# Changing a minibinder against a bifunctional aldolase

The target is bifunctional 4-hydroxy-2-oxoglutarate aldolase/2-dehydro-3-deoxy-phosphogluconate aldolase.

Target sequence: MLERHRAFAIIRTRDPELAVTCALTLVQAGVRVLEISLTTPDALEVIRTVTHEVGDDGGLGAGTVPDAAALHRAVEAGAAYAVTPALNPAVREAVRVGVPVVAGALTPTEVATAVDLGADAIKIFPASLGGPRYIRALTDPFPEVAFAPVGGVSLDSGRDYLDAGAVAVGLGSPLLADAAQGGDLDALAERAHKVLASVARS

Starting 72-residue minibinder: PPNLELVSVTEIASAKNRRIFRVDVRNRDRGGRIERYYYLIPVENGRYVEREVRSSAVKRRAYELLFRYLQR

In silico complex, binder last:
């Protein structure tokens, strides 16, 4: 899923209807992989509402999953995968029950720990701390690991991370921009088109 | 077809090329419970564009009620 689509949207808003409007707009624009941050009010209901919109070739996940209980609630709401901010109990629980998980990490030791836990991909966060060069450096000792840089990835920089060896990039604020606060949804769709075009396989 | 009554239609977002509606329906097949759905409706040349809804029968029926309402 991540390798096929190469970009995923991270939705965090101040209320649930803003998350729904952003998600529906992004899906219509062609985004197939999205996550609803559980820090969004009523995020489980947002997941329940939107999960069927992405179709069979995509997926809606729960982001910022803090623990095993939250993981189970997100899956019950229809989340197809989980993303954690760190190596917390949700990672081991997701592996135990067969839910795909993208585990948050930054350092080689944390990457190695995530691999040992069985995470399906590793979210490098915040990605902009080291940039694409850091991803490239990580691929030397971890050539088989699926890296997904998140945090500070701009509309224009996602391709650089992919060229450095990432399997996908996650975009939050640079993609959502003011749409997360009620801004223009046509502008959001245009930003999504730009990202998808920039990461498309040639 | 699912036995739904349209209870409310609320436009919750508007842009030049799209509208998003919150739709409440009463599902008479489920004891009259109120169910809430969201739809993005494309706008082209100032007109609502009908789209195929590939979801549950209930969501497809609620969409049909919404779209008829919008054509008034």
């Amino acid at each position: 899923m991540l390798e096929r689509h190469r970009a995923f949207a991270i939705i965090r808003t101040r209320d649930p209807e803003l998350a729904v409007t952003c998600a529906l707009t992004l899906v219509q624009a062609g985004v197939r992989v999205l996550e609803i941050s559980l820090t969004t009010p009523d995020a489980l209901e947002v997941i329940r509402t939107v999960t069927h919109e992405v179709g069979d070739d995509g997926g809606l996940g729960a982001g910022t999953v803090p623990d095993a209980a939250a993981l189970h609630r997100a899956v019950e709401a229809g989340a197809a995968y989980a993303v954690t901010p760190a190596l917390n109990p949700a990672v081991r629980e997701a592996v135990r029950v067969g839910v795909p998980v993208v585990a948050g990490a930054l350092t080689p030791t944390e990457v190695a720990t995530a691999v040992d836990l069985g995470a399906d991909a590793i979210k490098i966060f915040p990605a902009s701390l080291g940039g694409p060069r850091y991803i490239r450096a990580l691929t030397d000792p971890f050539p088989e690991v699926a890296f997904a840089p998140v945090g500070g990835v701009s509309l224009d920089s996602g391709r650089d991370y992919l060229d450095a060896g990432a399997v996908a990039v996650g975009l939050g604020s640079p993609l959502l921009a003011d749409a997360a606060q009620g801004g223009d949804l046509d502008a959001l769709a245009e930003r999504a088109h730009k990202v998808l075009a920039s990461v498309a396989r040639s | 077809p699912p036995n739904l009554e349209l209870v409310s239609v609320t436009e919750i977002a508007s842009a030049k090329n799209r509208r998003i509606f919150r739709v409440d329906v009463r599902n008479r097949d489920r004891g009259g419970r109120i169910e809430r759905y969201y739809y993005l409706i494309p706008v082209e040349n100032g007109r609502y564009v009908e789209r195929e809804v590939r979801s549950s029968a209930v969501k497809r029926r609620a969409y049909e009620l919404l779209f008829r309402y919008l054509q008034r």

All structures and binding outcomes here are predictions, with no measurements behind them.

1. Where does the R22Y variant stand relative to the starting design in binding the target? It is predicted to be far behind. On the binder's second strand, R22 forms a salt bridge with target E17, whereas tyrosine finds no lasting partner. Binder Y38 also loses its hydrogen bond and packing with E17. New contacts elsewhere do not compensate, suggesting that the charge pair anchors this patch. The starting design remains the current lead.

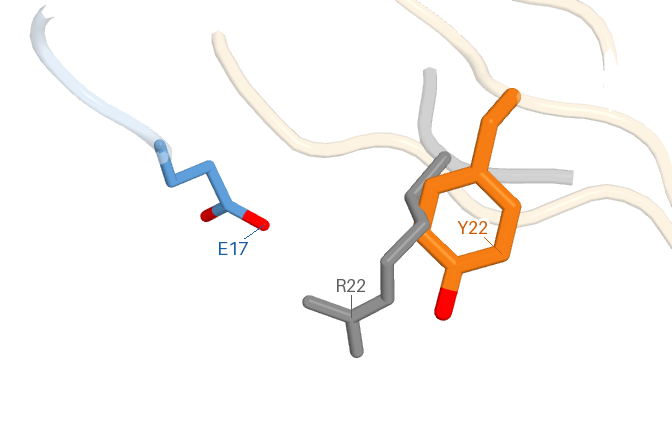
R22Y is shown beside target E17, with the old side chain gray, the new one orange and the target residue blue. The close-ups each come from a single predicted structure, whose polar contacts are dashed; the text goes by what most predictions agree on, which may be fewer bonds.

2. Does A15N enhance affinity over the current lead? No, predicted affinity is greatly diminished. A15, on the binder's first strand, rests against target D186. With asparagine there, the binder cannot be placed reliably. A plausible reading is that the space suits a methyl group but not a larger amide.

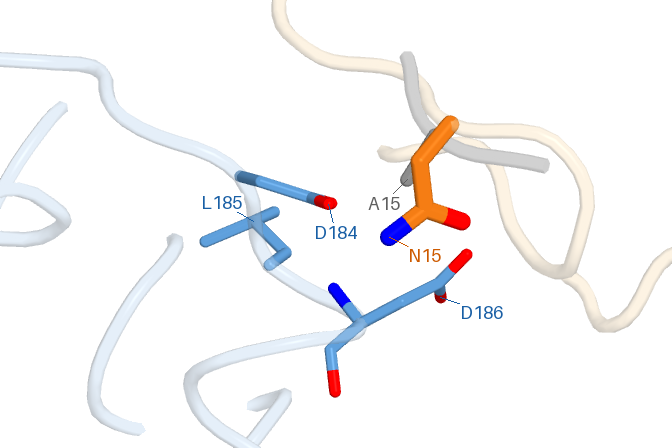
A15N is laid onto the earlier design's pose, near target D184, L185 and D186.

3. Should the I20L variant bind worse than the current lead? Yes, it is expected to bind far worse. I20, on the binder's second strand, lies against target T21 and L185, and the leucine variant has no dependable bound position. Both side chains are hydrophobic and equal in size, so the fit probably depends on isoleucine branching close to the backbone, a shape that also suits strands.

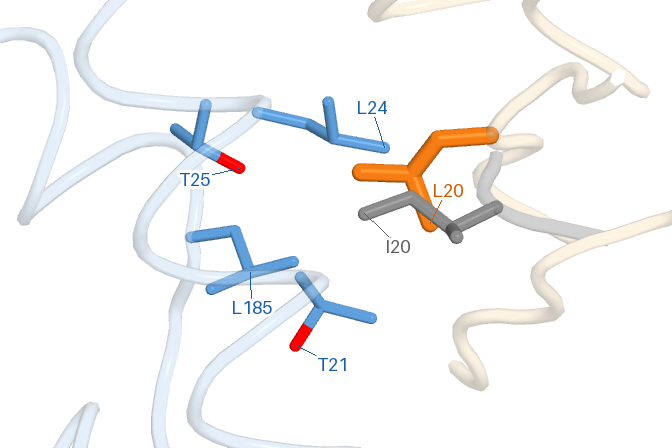
I20L is shown with target T21, L24, T25 and L185.

4. Does N17D make the binder stick better? No, it makes predicted binding worse. The binder's loop residue N17 packs against target D186 and hydrogen-bonds to it, including through the backbone. Aspartate replaces these contacts with a negative charge beside another, which is likely repulsive. Binder I20 gains contact with target L24, but binder R18 and I20 leave target L185, and binder L40 leaves target T25.

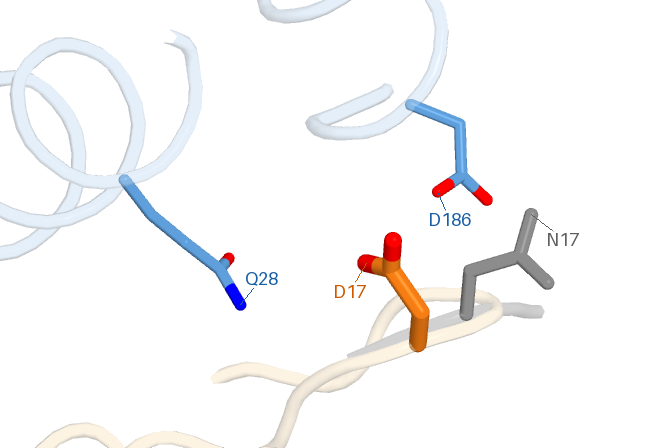
N17D is shown with target Q28 and D186.

5. Is A15R good or bad for binding? Very bad, according to the prediction. Arginine might seem a natural partner for target D186, which the binder's alanine touches, yet no trustworthy complex emerges. As with asparagine, size is the likely obstacle, and an opposite charge nearby does not make up for it.

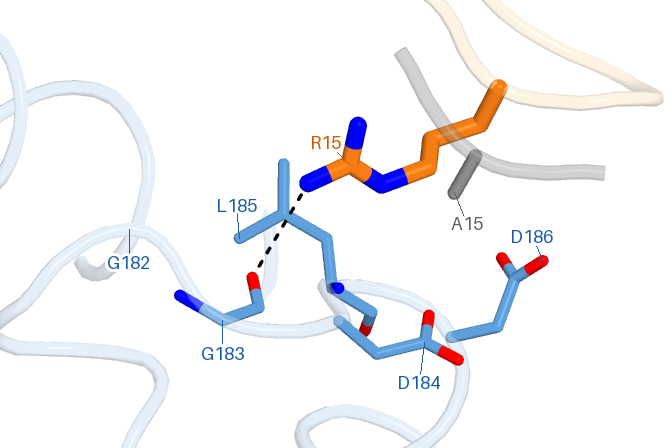
A15R is shown with the target stretch from G182 to D186.

6. Would S55I compromise the binder's hold on the target? Yes, the modelled hold is much weaker. S55, in a binder loop, only grazes target H52. Isoleucine makes no consistent contact, and the binder sits on the target differently. Losing so faint a contact does not explain so large a drop.

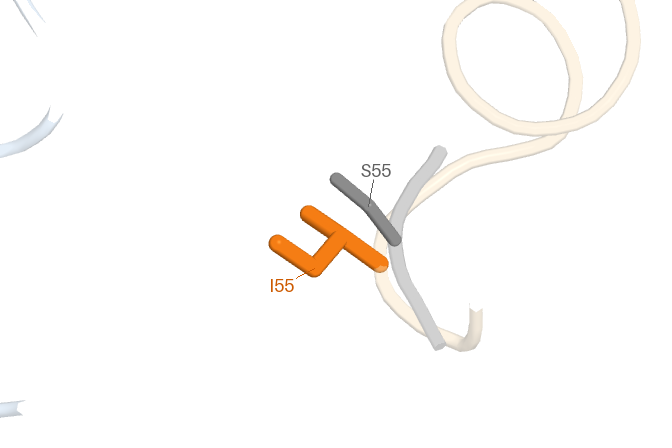
S55I is shown with the old binder laid onto the new pose and no target residue close enough to draw.

7. Where does a variant with both S55L and K59N stand against the current lead? Its computed binding falls behind. Binder L55 now rests on target E53, but K59, in the binder's helix, gives up its salt bridge to E53 for an asparagine that merely brushes target H52. Binder R18 also loses contact with target T25. The missing charge pair may be the cost, though the two changes cannot be separated.

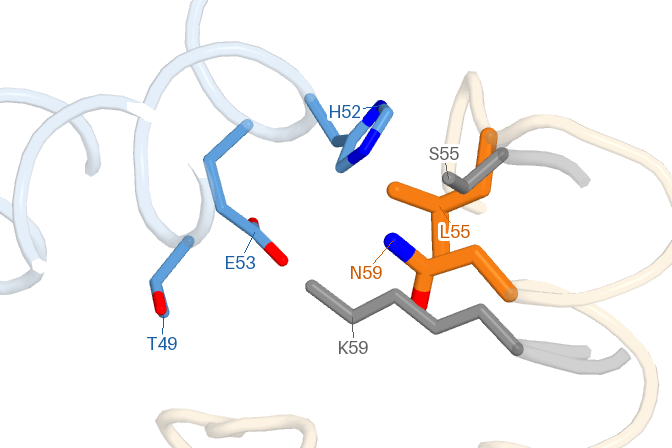
S55L and K59N are shown with target T49, H52 and E53.

8. Does the P42V variant show enhanced affinity over the current lead? Yes, predicted affinity is enhanced. On the binder's third strand, proline and valine alike hardly reach target Q28, while packing of binder A13 on target T21 and binder R18 on target T25 is lost. The contacts do not explain the gain. Perhaps the strand is steadier without proline, which lacks a backbone NH. The P42V variant becomes the current lead.

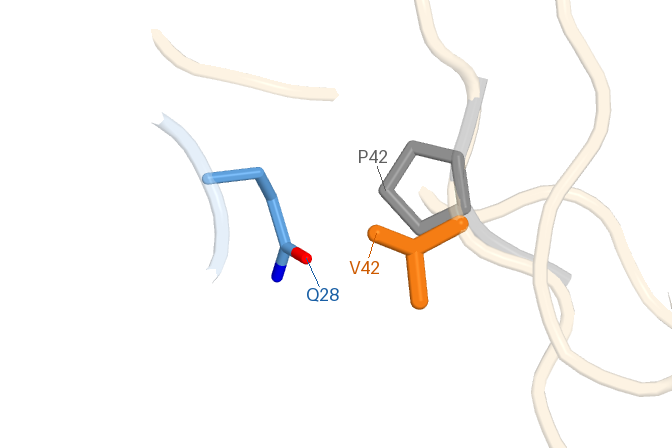
P42V is shown beside target Q28.

9. Should adding A15L make the current lead bind worse? Yes, far worse in the prediction. The binder's alanine fits against target D186, while leucine leaves the binder without a reliable placement. Polar, charged and hydrophobic replacements have now all fared badly here, which points to limited room.

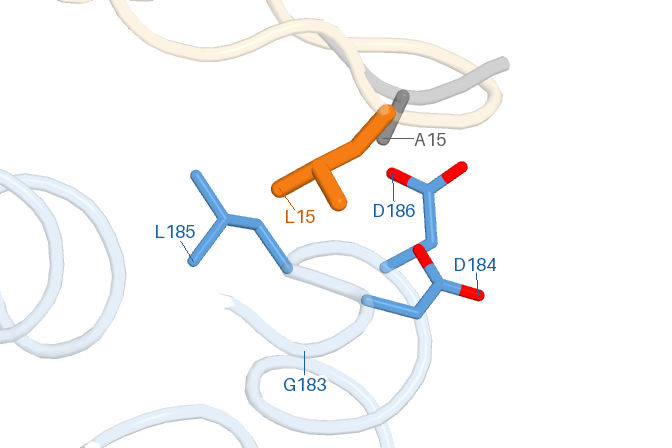
A15L is laid onto the earlier design's pose, near target G183, D184, L185 and D186.

10. Do R22K and Y38R together make the binder stick better? No, they make modelled binding much worse. In the current lead, R22 pairs with target E17, while Y38 on the third strand hydrogen-bonds to E17 and lies against target V20 and T49. The variant has no convincing bound arrangement. Both new residues are positive, so charge alone seems insufficient for this patch, although neither change can be blamed individually.

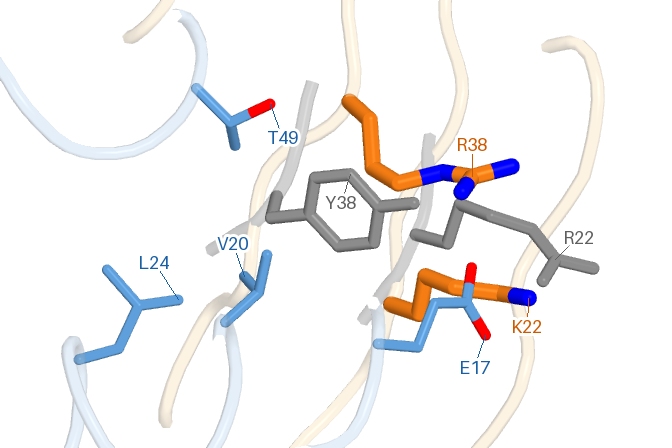
R22K and Y38R are laid onto the earlier design's pose, near target E17, V20, L24 and T49.

11. Is A13V good or bad for binding? It is predicted to be very bad. A13, on the binder's first strand, only skims target T21 and L185 in the current lead, and valine packs against both. That added contact does not account for the loss. One possibility is that the extra bulk crowds a place where the two proteins need to lie close.

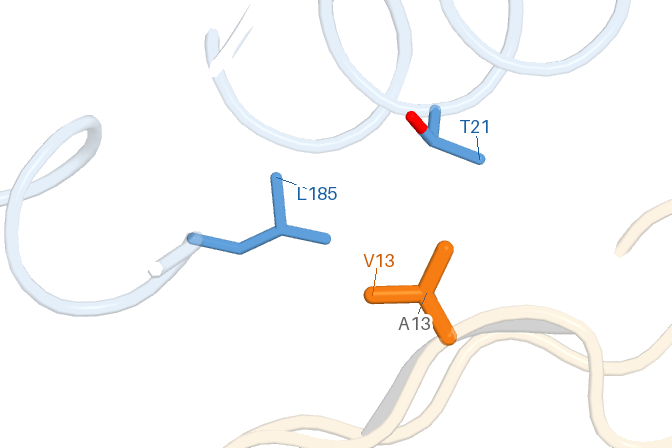
A13V is shown with target T21 and L185.

12. Would A13M with A15L compromise the binder's hold? Yes, the expected hold is far weaker. These first-strand alanines face target T21, L185 and D186, and enlarging both leaves the binder's position uncertain. A15L alone already does this, so the trial says little about methionine at binder position 13.

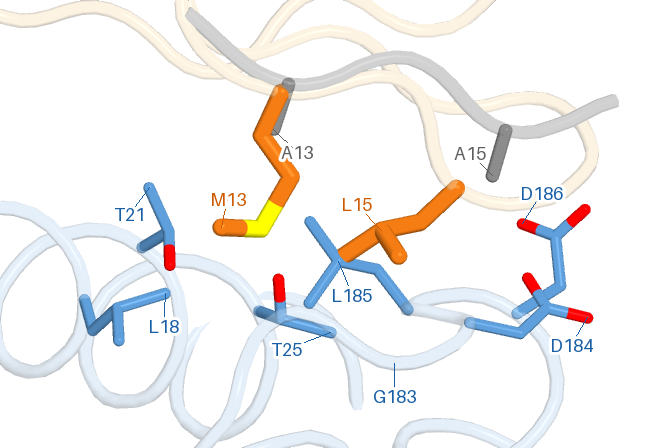
A13M and A15L are laid onto the earlier design's pose, near target residues including T21, T25, L185 and D186.

13. Where does N17D stand when made in the current lead, which carries P42V? It is predicted to fall behind again. This time the binder's loop keeps its packing and backbone hydrogen bond to target D186, but the other hydrogen bond is lost and two carboxylates sit close together. That closeness is common to both N17D trials, strengthening the case for repulsion.

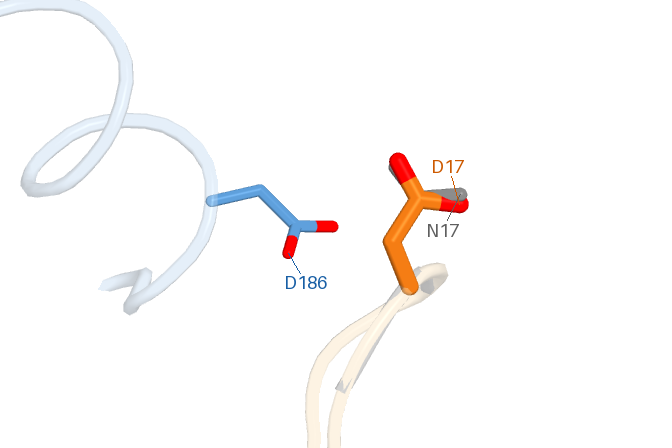
N17D is shown beside target D186.

14. Do R18F and R28F together enhance affinity over the current lead? Yes, computed affinity is enhanced. On the binder's second strand, R18 hydrogen-bonds to target Q28, forms a salt bridge with target D186 and touches target L185. Phenylalanine gives up the polar links and lies against target T25 and L185. Binder A15 also loses its packing on D186, and binder N17 its hydrogen bonds to it. Covering nonpolar surface may outweigh these losses. Binder position 28 makes no lasting contact before or after, but neither change is tested alone, so the credit belongs to the pair. Both join P42V in the current lead.

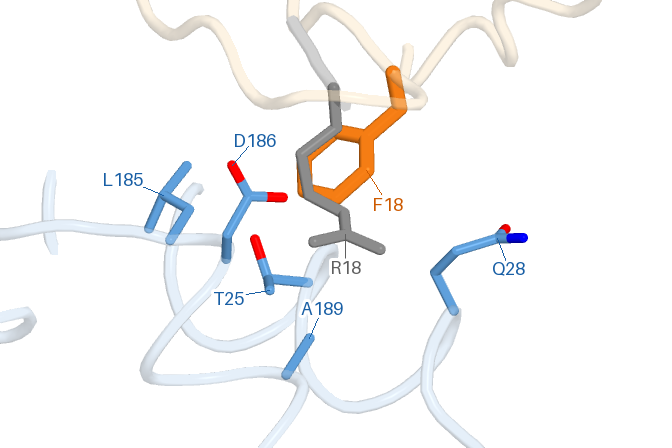
R18F is shown with target T25, Q28, L185, D186 and A189.

15. Should the V42L variant bind worse than the current lead? No, it is expected to bind about the same. Leucine reaches from the binder's third strand to rest on target Q28, which valine scarcely meets. The extra contact brings no clear benefit, consistent with the earlier gain coming from removing proline. The current lead keeps V42.

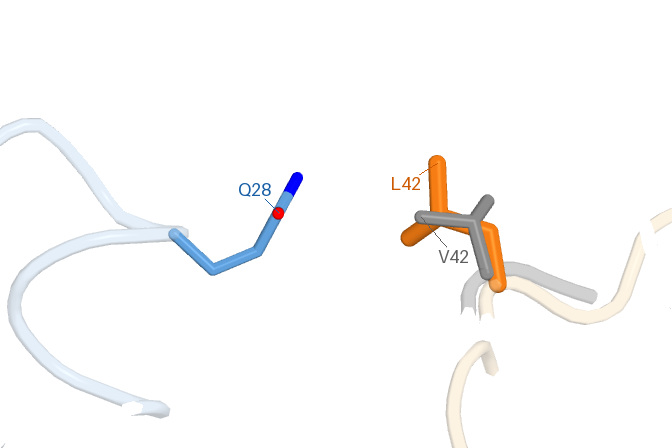
V42L is shown beside target Q28.

16. Does combining A15M and E50Q make the binder stick better? No, predicted binding is much worse. Methionine presses on target L185 and D186, which alanine now only brushes, but binder F18 loses target T25 and binder I20 loses target L24. Position 50, in a binder loop, has no stable contact either way. Methionine may wedge the surfaces apart, in keeping with the other replacements of A15, though an effect of E50Q cannot be excluded.

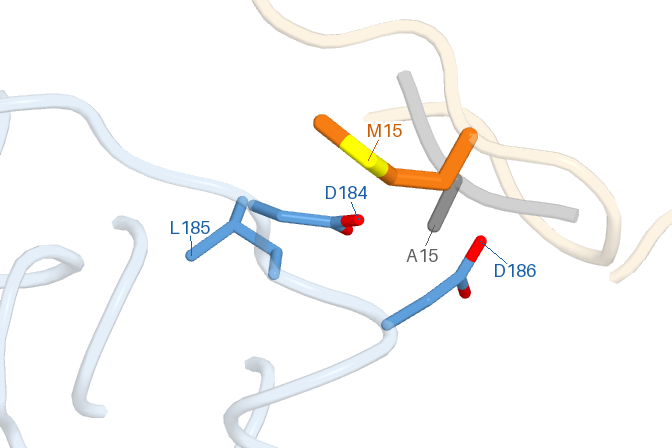
A15M is shown with target D184, L185 and D186.

17. Is K16R with Y38S good or bad for binding? Very bad, as modelled. In the binder's loop, R16 keeps the backbone hydrogen bond to target D186 and adds packing there. Binder S38 trades tyrosine's contacts with target E17, V20 and T49 for a backbone hydrogen bond to target H52. Binder Y39 and K59 also meet H52, and K59 loses its salt bridge to target E53. Losing the tyrosine is a plausible cause, but it is not isolated.

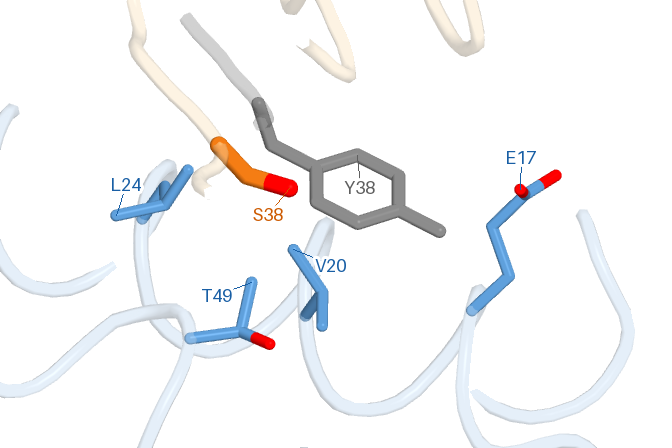
Y38S is shown with target E17, V20, L24 and T49.

18. Would K59Y compromise the binder's hold? That is unlikely, as the hold is predicted to tighten. In the binder's helix, lysine's salt bridge to target E53 gives way to a tyrosine that hydrogen-bonds to E53 and packs against both it and target H52. Binder Y37 and S55 also settle against H52, with S55 adding a hydrogen bond. The ring seems to broaden the contact while preserving a polar link. K59Y is carried into the current lead.

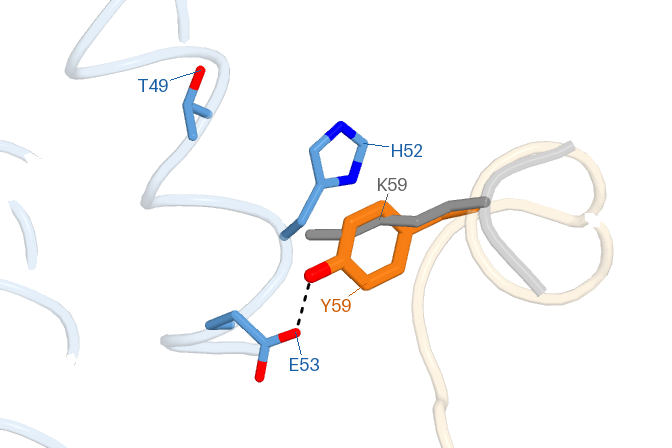
K59Y is shown with target T49, H52 and E53.

The best design overall carries R18F, R28F, P42V and K59Y. It is predicted to bind far better than the starting design, and its interface is modelled with confidence.

Final sequence: PPNLELVSVTEIASAKNFRIFRVDVRNFDRGGRIERYYYLIVVENGRYVEREVRSSAVYRRAYELLFRYLQR

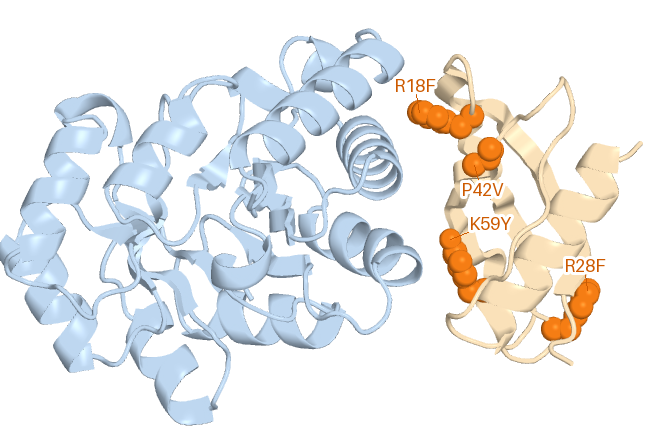
The whole final complex is shown with the target pale blue, the binder pale orange and the side chains that differ from the start as orange spheres.

The predictions favor a binder whose strands lay well-fitted hydrophobic side chains against the target's helices. Binder I12 and I20 meet target T21, binder I20 and L40 cover target L24, and binder F18, introduced together with F28, covers target T25 and L185. Shape appears to matter, since even leucine is a poor substitute at binder position 20.

Around this core, they favor specific polar partners. Target E17 takes a salt bridge from binder R22 and a hydrogen bond from binder Y38, which also covers target V20 and T49. Target H52 and E53 suit a tyrosine at binder position 59, supported by binder Y37, R51 and S55. Target D186 keeps a backbone hydrogen bond with binder K16.

Elsewhere on the binder, the predictions favor small alanines at positions 13 and 15, and valine or leucine over proline at 42. They disfavor aspartate at 17 beside target D186, isoleucine at 55, and changes that break up the contacts with target E17. Added bulk on the first strand fares badly in every variant tried, even when it creates new contacts.